# Designing a nanobody against ribosomal protein bL21

The target is large ribosomal subunit protein bL21 from Planctomycetota: MYAIIVDGGRQYRVEPGMELDLDYREIQSGENITLAKVLCVGGEEGLTLGTPTVEGTVVTASVLGPKQGEKIYVQKFRRRKHSKKRTGHRPLYTRVRIESIGAA

The starting nanobody, numbered sequentially along its chain: EVQLVESGGGLVQPGGSLRLSCTASGMIYDDNTLGWYRQAPGNQRELAATISNYGRIKYADSVKGRFTISRDKNTVYLQMNSLKPEDTAVYYCHLKVRLVEHINGHYWGQGTQVTVSS

Predicted complex (target, then binder):
């Protein structure tokens, strides 16, 4: 069983048991969040399409805690000068586990 | 639904070898990385080795030169040689998928115990 959701203007597939790295939020570990914009639900029993969303269906996730992502580098380039400066940092995410897809 | 099934753990003497395997099944995004994390009692789970579906490999410094990761489609292997007591841990298969540009998903296996003891 899976759902296609809209989050931050993007669509992607989620399923129970999966963990996601969402944008950082100040929410304690163990608390739940709801991803309510469900476009469709699919699985072995078939596909339910939303019009435009599947009414009464939500994705429930539990917060696992903050996580740092992979290190990313910021590189400056100067057109008239051969100067490269590279700084690294790790973006911060909130990791959640998808617990259920269904009625709220 | 994605599932990860691990095998190959066990008890081995120092200096010995083990080969772990893990098969990922289900609908898996094309841009993904399979690998192994390990967790010793009282410690946080740490990366041991990863391999992307494009062949990019990463090792923890503590296992470099002793462990070899390889991959055939959705099956990942970890050849562990010259094992030390410090390698004793539960080894978890891990699948990272890129869902969209900056959103990653993660799946974990149940773990397989590796014990290195004389």

All structures and binding outcomes here are computed by a model, not measured.

## CDR3, CDR1 and the target's strands

Q: What does E101W + G105Y + Y107N do to the starting design?

A: It brings a large predicted loss. In CDR3, Glu101 forms a salt bridge with target Arg10, while Tyr107 hydrogen-bonds to target Glu15 and rests against Met18. Tryptophan lacks the charge, asparagine lacks the ring, and the model cannot place the variant reliably.

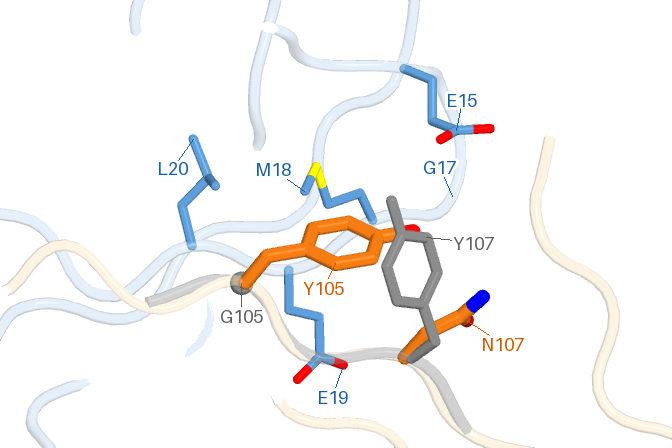
G105Y + Y107N near target Glu15, Met18 and Glu19, with old side chains gray, new ones orange and target residues blue. Each close-up shows one of several predicted models, with close polar atoms joined by dashes; only those that persist from model to model count as bonds in the text.

Q: How does Y29E + K96N + N104L fare?

A: It underperforms badly in silico. Tyr29 in CDR1 lies against target Arg13, Lys96 pairs with target Glu70, and Asn104 makes a backbone hydrogen bond to target Asp21. No dependable pose emerges to show which change matters.

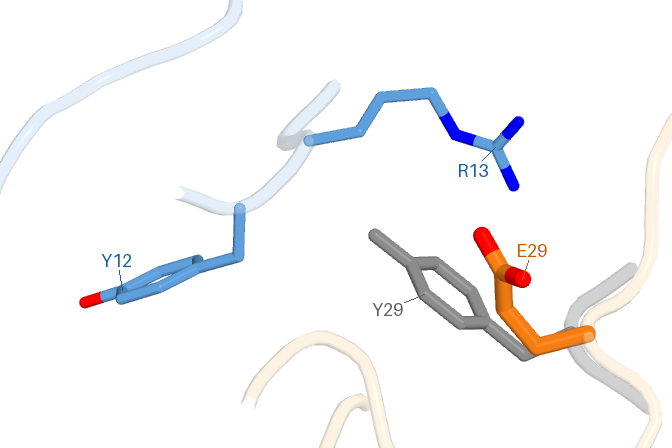
Y29E beside target Tyr12 and Arg13.

Q: What about I103H + N104H + Y107H?

A: The design is far less likely to bind, by the model, and its placement is uncertain. Histidine is more polar than Ile103, which leans on target Tyr12, and may not reach target Glu15 as Tyr107 does.

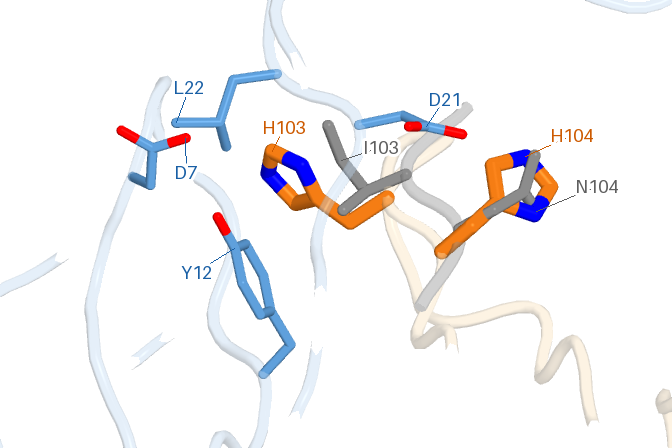
I103H + N104H near target Tyr12 and Asp21.

Q: What follows from M27F + G105K + Y107R?

A: A large predicted loss, with no reliable pose. Met27 bonds to target Arg13 through its backbone, and Gly105 grazes target Met18 to Leu20, where a side chain may not fit. Arginine could in principle pair with target Glu15, but it sacrifices Tyr107's ring.

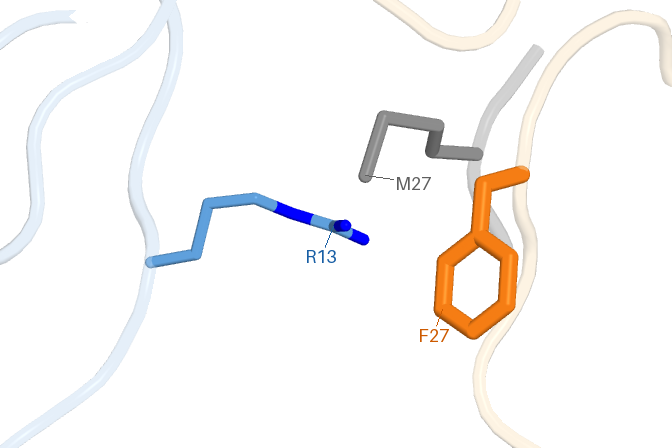
M27F beside target Arg13.

Q: How does M27D + I28Y + V100Q compare?

A: It is predicted to be very harmful, leaving the binding mode unresolved. Met27 and, faintly, Ile28 meet target Arg13, while Val100 nestles against target Arg10 and Tyr12. Polar glutamine may suit that spot less than compact, greasy valine.

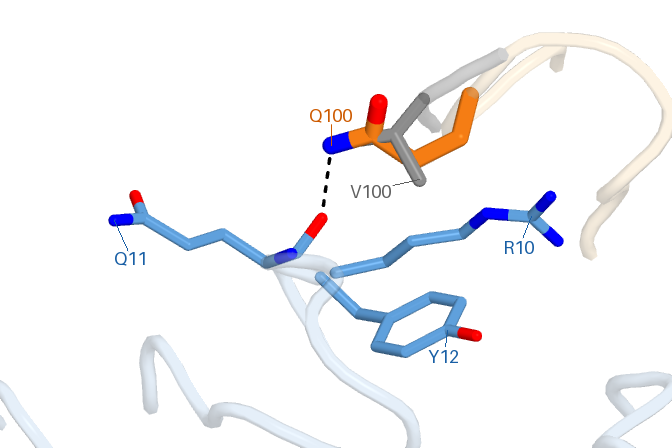
V100Q near target Arg10, Gln11 and Tyr12.

Q: What is the effect of L34M + N53I + H106Y?

A: It is predicted to be harmless but no improvement, so the start remains the running best. Positions 34 and 53 make no lasting target contact. Tyr106 keeps histidine's hydrogen bonds to target Asp21 and the Glu19 backbone. It loses the one to target Arg95 but lies against more of the surface, perhaps an even trade.

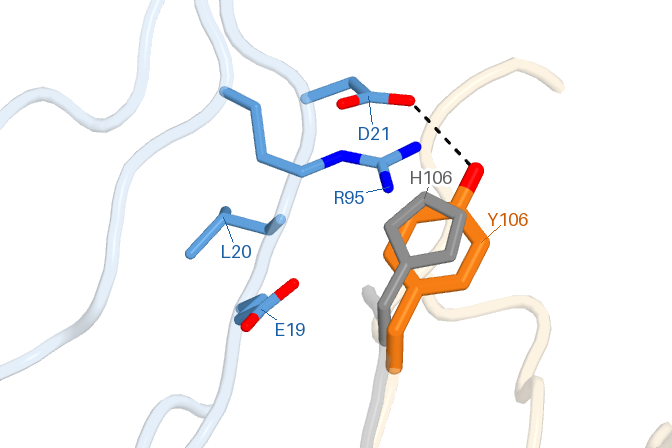
H106Y among target Glu19, Leu20, Asp21 and Arg95.

Q: What happens with M27A + Y29M + L99D?

A: Predicted binding drops sharply, and no pose is convincing. Leu99 in CDR3 sits on a hydrophobic patch of target Tyr12, Met18 and Leu20, where burying aspartate's charge would probably be costly. The CDR1 mutations also alter both residues that bond to target Arg13.

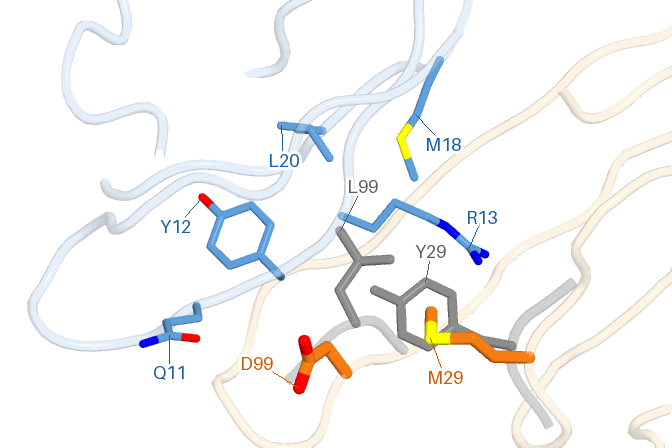
L99D + Y29M near target Tyr12, Arg13, Met18 and Leu20.

Q: How does M27F + L99F + G105I perform?

A: It falls far short in silico, without a settled pose. All the new side chains are hydrophobic, so greasiness alone seems insufficient. Phenylalanine may fit Leu99's patch poorly, and isoleucine may crowd the target strand beside Gly105.

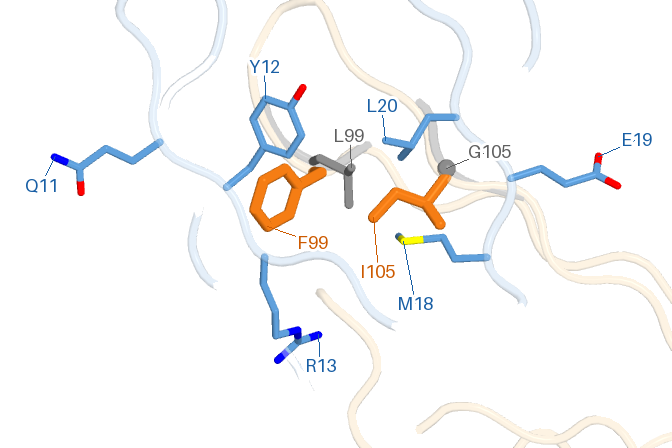
L99F + G105I near target Tyr12, Met18 and Leu20.

Q: And Y29F + L99F + Y107Q?

A: The model rates it much less likely to bind and cannot position it confidently. Phe29 lacks the hydroxyl that presumably bonds to the backbone of target Arg13. Leu99 and Tyr107, which both touch target Met18, change shape together.

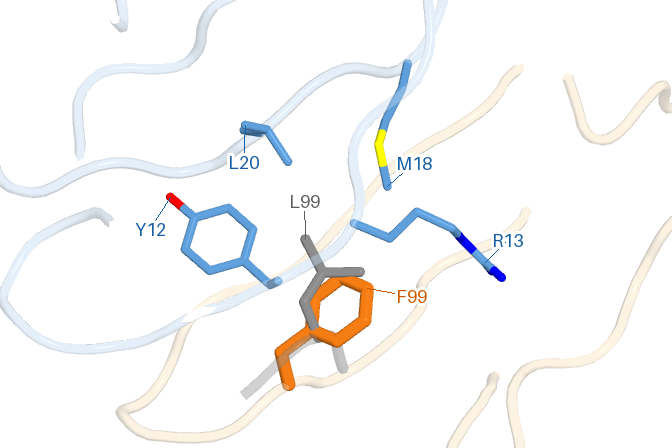
L99F near target Tyr12, Met18 and Leu20.

## Around target Arg13 and Glu19

Q: What does Y29E + H102D + H106Y bring?

A: A clear predicted gain, and it becomes the running best. Glu29 forms a salt bridge with target Arg13, replacing tyrosine's packing and hydrogen bond. Asp102, like the histidine before it, only brushes target Arg10. Tyr106 keeps the backbone bond to target Glu19 and rests on Glu19 and Arg95.

Elsewhere, binder Glu1, Ile103 and Tyr107 gain contact with target Pro16, Arg10 and Gly17, respectively, while the bonds to target Asp21 disappear. The new charge pair is a plausible cause, but it is not isolated, and Y29E fared badly alongside K96N + N104L.

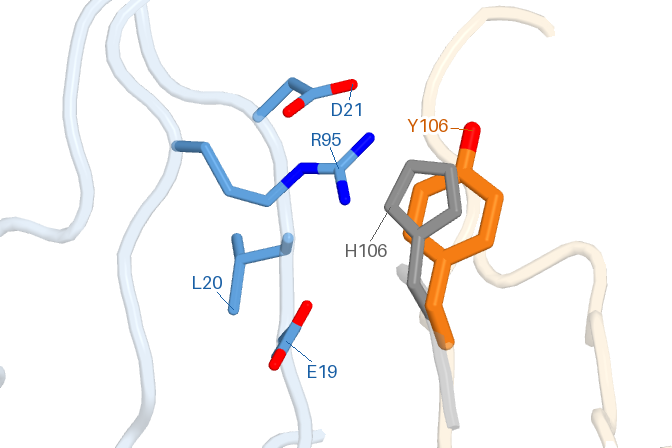
H106Y beside target Glu19, Asp21 and Arg95.

Q: What comes of L99I + Y106R + Y107V?

A: It greatly underperforms the running best in silico, with no trustworthy pose. Isoleucine branches differently from Leu99, valine cannot make Tyr107's hydrogen bond to target Glu15, and Arg106 may be repelled by target Arg95.

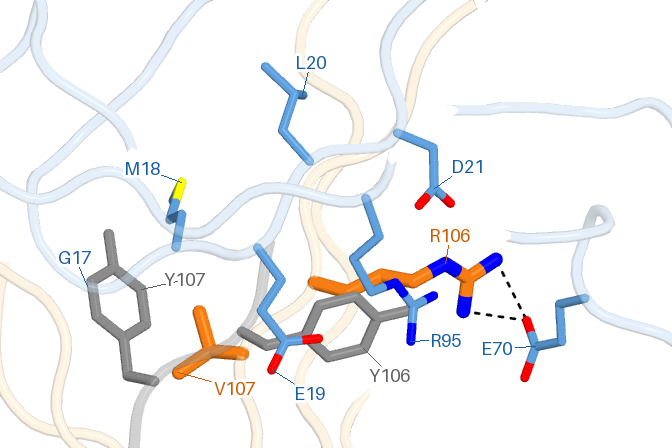
Y106R + Y107V near target Met18, Glu19 and Arg95.

Q: Where does I103F + N104Y + Y107L land?

A: Far behind, by the model, and its orientation is unclear. Rings replace Ile103, on target Arg10 and Tyr12, and Asn104, which now only skims the target. They may be too bulky, while Leu107 offers target Glu15 no hydrogen bond.

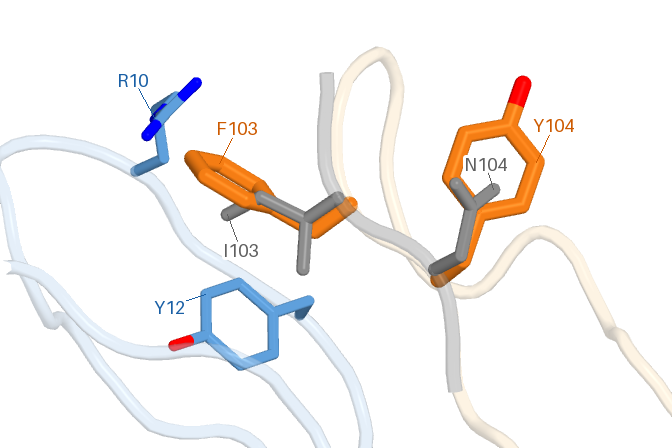
I103F + N104Y near target Arg10 and Tyr12.

Q: What does M27K + E29Q + D102Q change?

A: It causes a large predicted loss, and none of the new residues holds a stable target contact. Gln29 cannot form the salt bridge with target Arg13, and Lys27 puts a like charge where methionine lay against that arginine. Together they suggest that charge matters here.

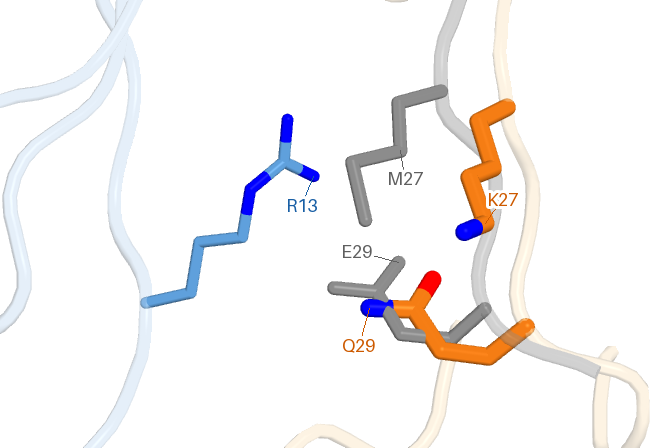
M27K + E29Q beside target Arg13.

## CDR3 along target Tyr12 and Met18

Q: How does L99Y + Y106W + Y107F do?

A: It is predicted to be strongly harmful, and the model finds no firm arrangement. Larger rings may crowd target Tyr12 and Met18 at position 99, and target Glu19 and Arg95 at 106. Phe107 keeps the ring but lacks a hydroxyl for target Glu15.

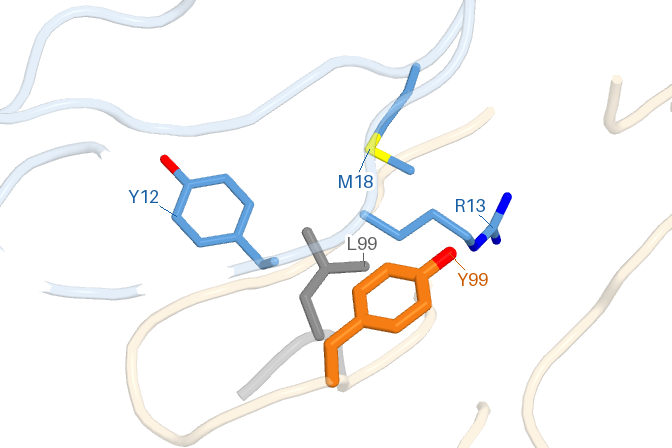
L99Y near target Tyr12, Arg13 and Met18.

Q: What results from I57T + D102H + I103V?

A: The design is plainly more likely to bind, by the model, and becomes the running best. Position 57 in CDR2 has no persistent target contact, and the restored His102 only grazes target Arg10. Smaller Val103 stays on target Tyr12 but leaves Arg10, while binder Glu1 gains contact with target Glu15. These shifts do not readily explain the gain, though Asp102 appears dispensable.

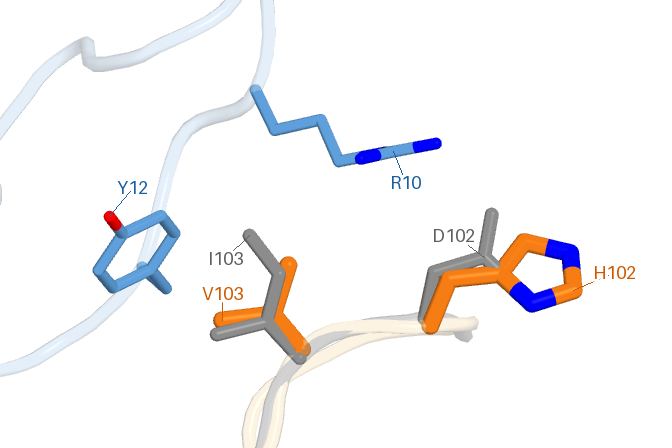
I103V + D102H near target Arg10 and Tyr12.

Q: What about M27A + L99E + V103A?

A: It suffers a large predicted loss and has no credible pose. The alanines trim side chains that rest on target Arg13 and Tyr12, and Glu99 brings charge to the hydrophobic patch. Any of these could loosen the fit.

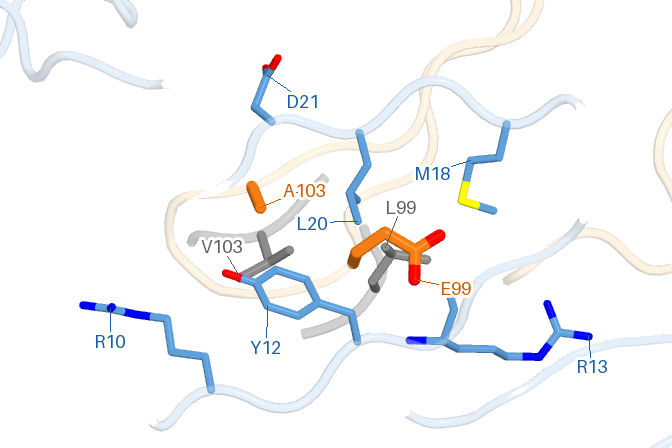
L99E + V103A near target Tyr12, Met18 and Leu20.

Q: How does L99Q + Y106F + Y107R turn out?

A: It underperforms heavily in silico, its placement again doubtful. Phe106 retains a ring that could lie on target Glu19 and Arg95. The likelier problems are polar Gln99 and charged Arg107, replacing residues that cover target Met18.

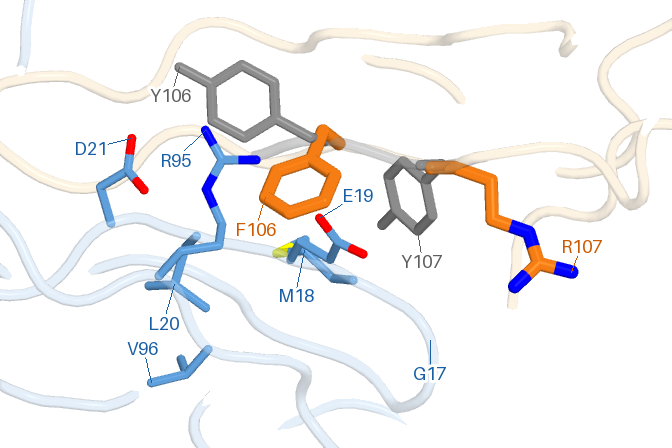
Y106F + Y107R near target Met18, Glu19 and Arg95.

## What the target wants

The best design overall carries Y29E + I57T + I103V + H106Y and far outperforms the start in silico, with a confidently modelled interface: EVQLVESGGGLVQPGGSLRLSCTASGMIEDDNTLGWYRQAPGNQRELAATISNYGRTKYADSVKGRFTISRDKNTVYLQMNSLKPEDTAVYYCHLKVRLVEHVNGYYWGQGTQVTVSS

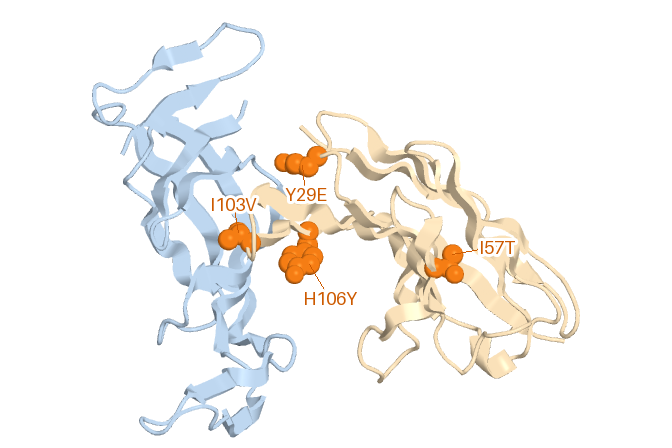
The final complex, with the target pale blue, the binder pale orange and side chains that differ from the start as orange spheres.

The predictions favor modestly sized hydrophobic side chains in CDR3: Leu99 on target Tyr12 and Met18, Val100 on target Arg10 and Tyr12, and Val103 on target Tyr12. They also favor Tyr107, which covers target Met18 and hydrogen-bonds to Glu15. Every design replacing Leu99 or Tyr107, even conservatively, fares far worse, though always with other mutations present.

At target Arg13, the preferred pairing is acidic Glu29 with flexible Met27 packed alongside. Position 106 bonds to target Glu19 through its backbone and accepts histidine or tyrosine against target Arg95. Framework residues complete the interface, with Glu1 and Val2 at target Glu15 and Trp108 at target Glu19.

The predictions argue against charge, polarity or extra bulk at 99, large side chains at 105, positive charge near target Arg13 or Arg95, and losing the ring or hydroxyl at 107. These are inferences from combined mutations, and whether any design really binds is unknown.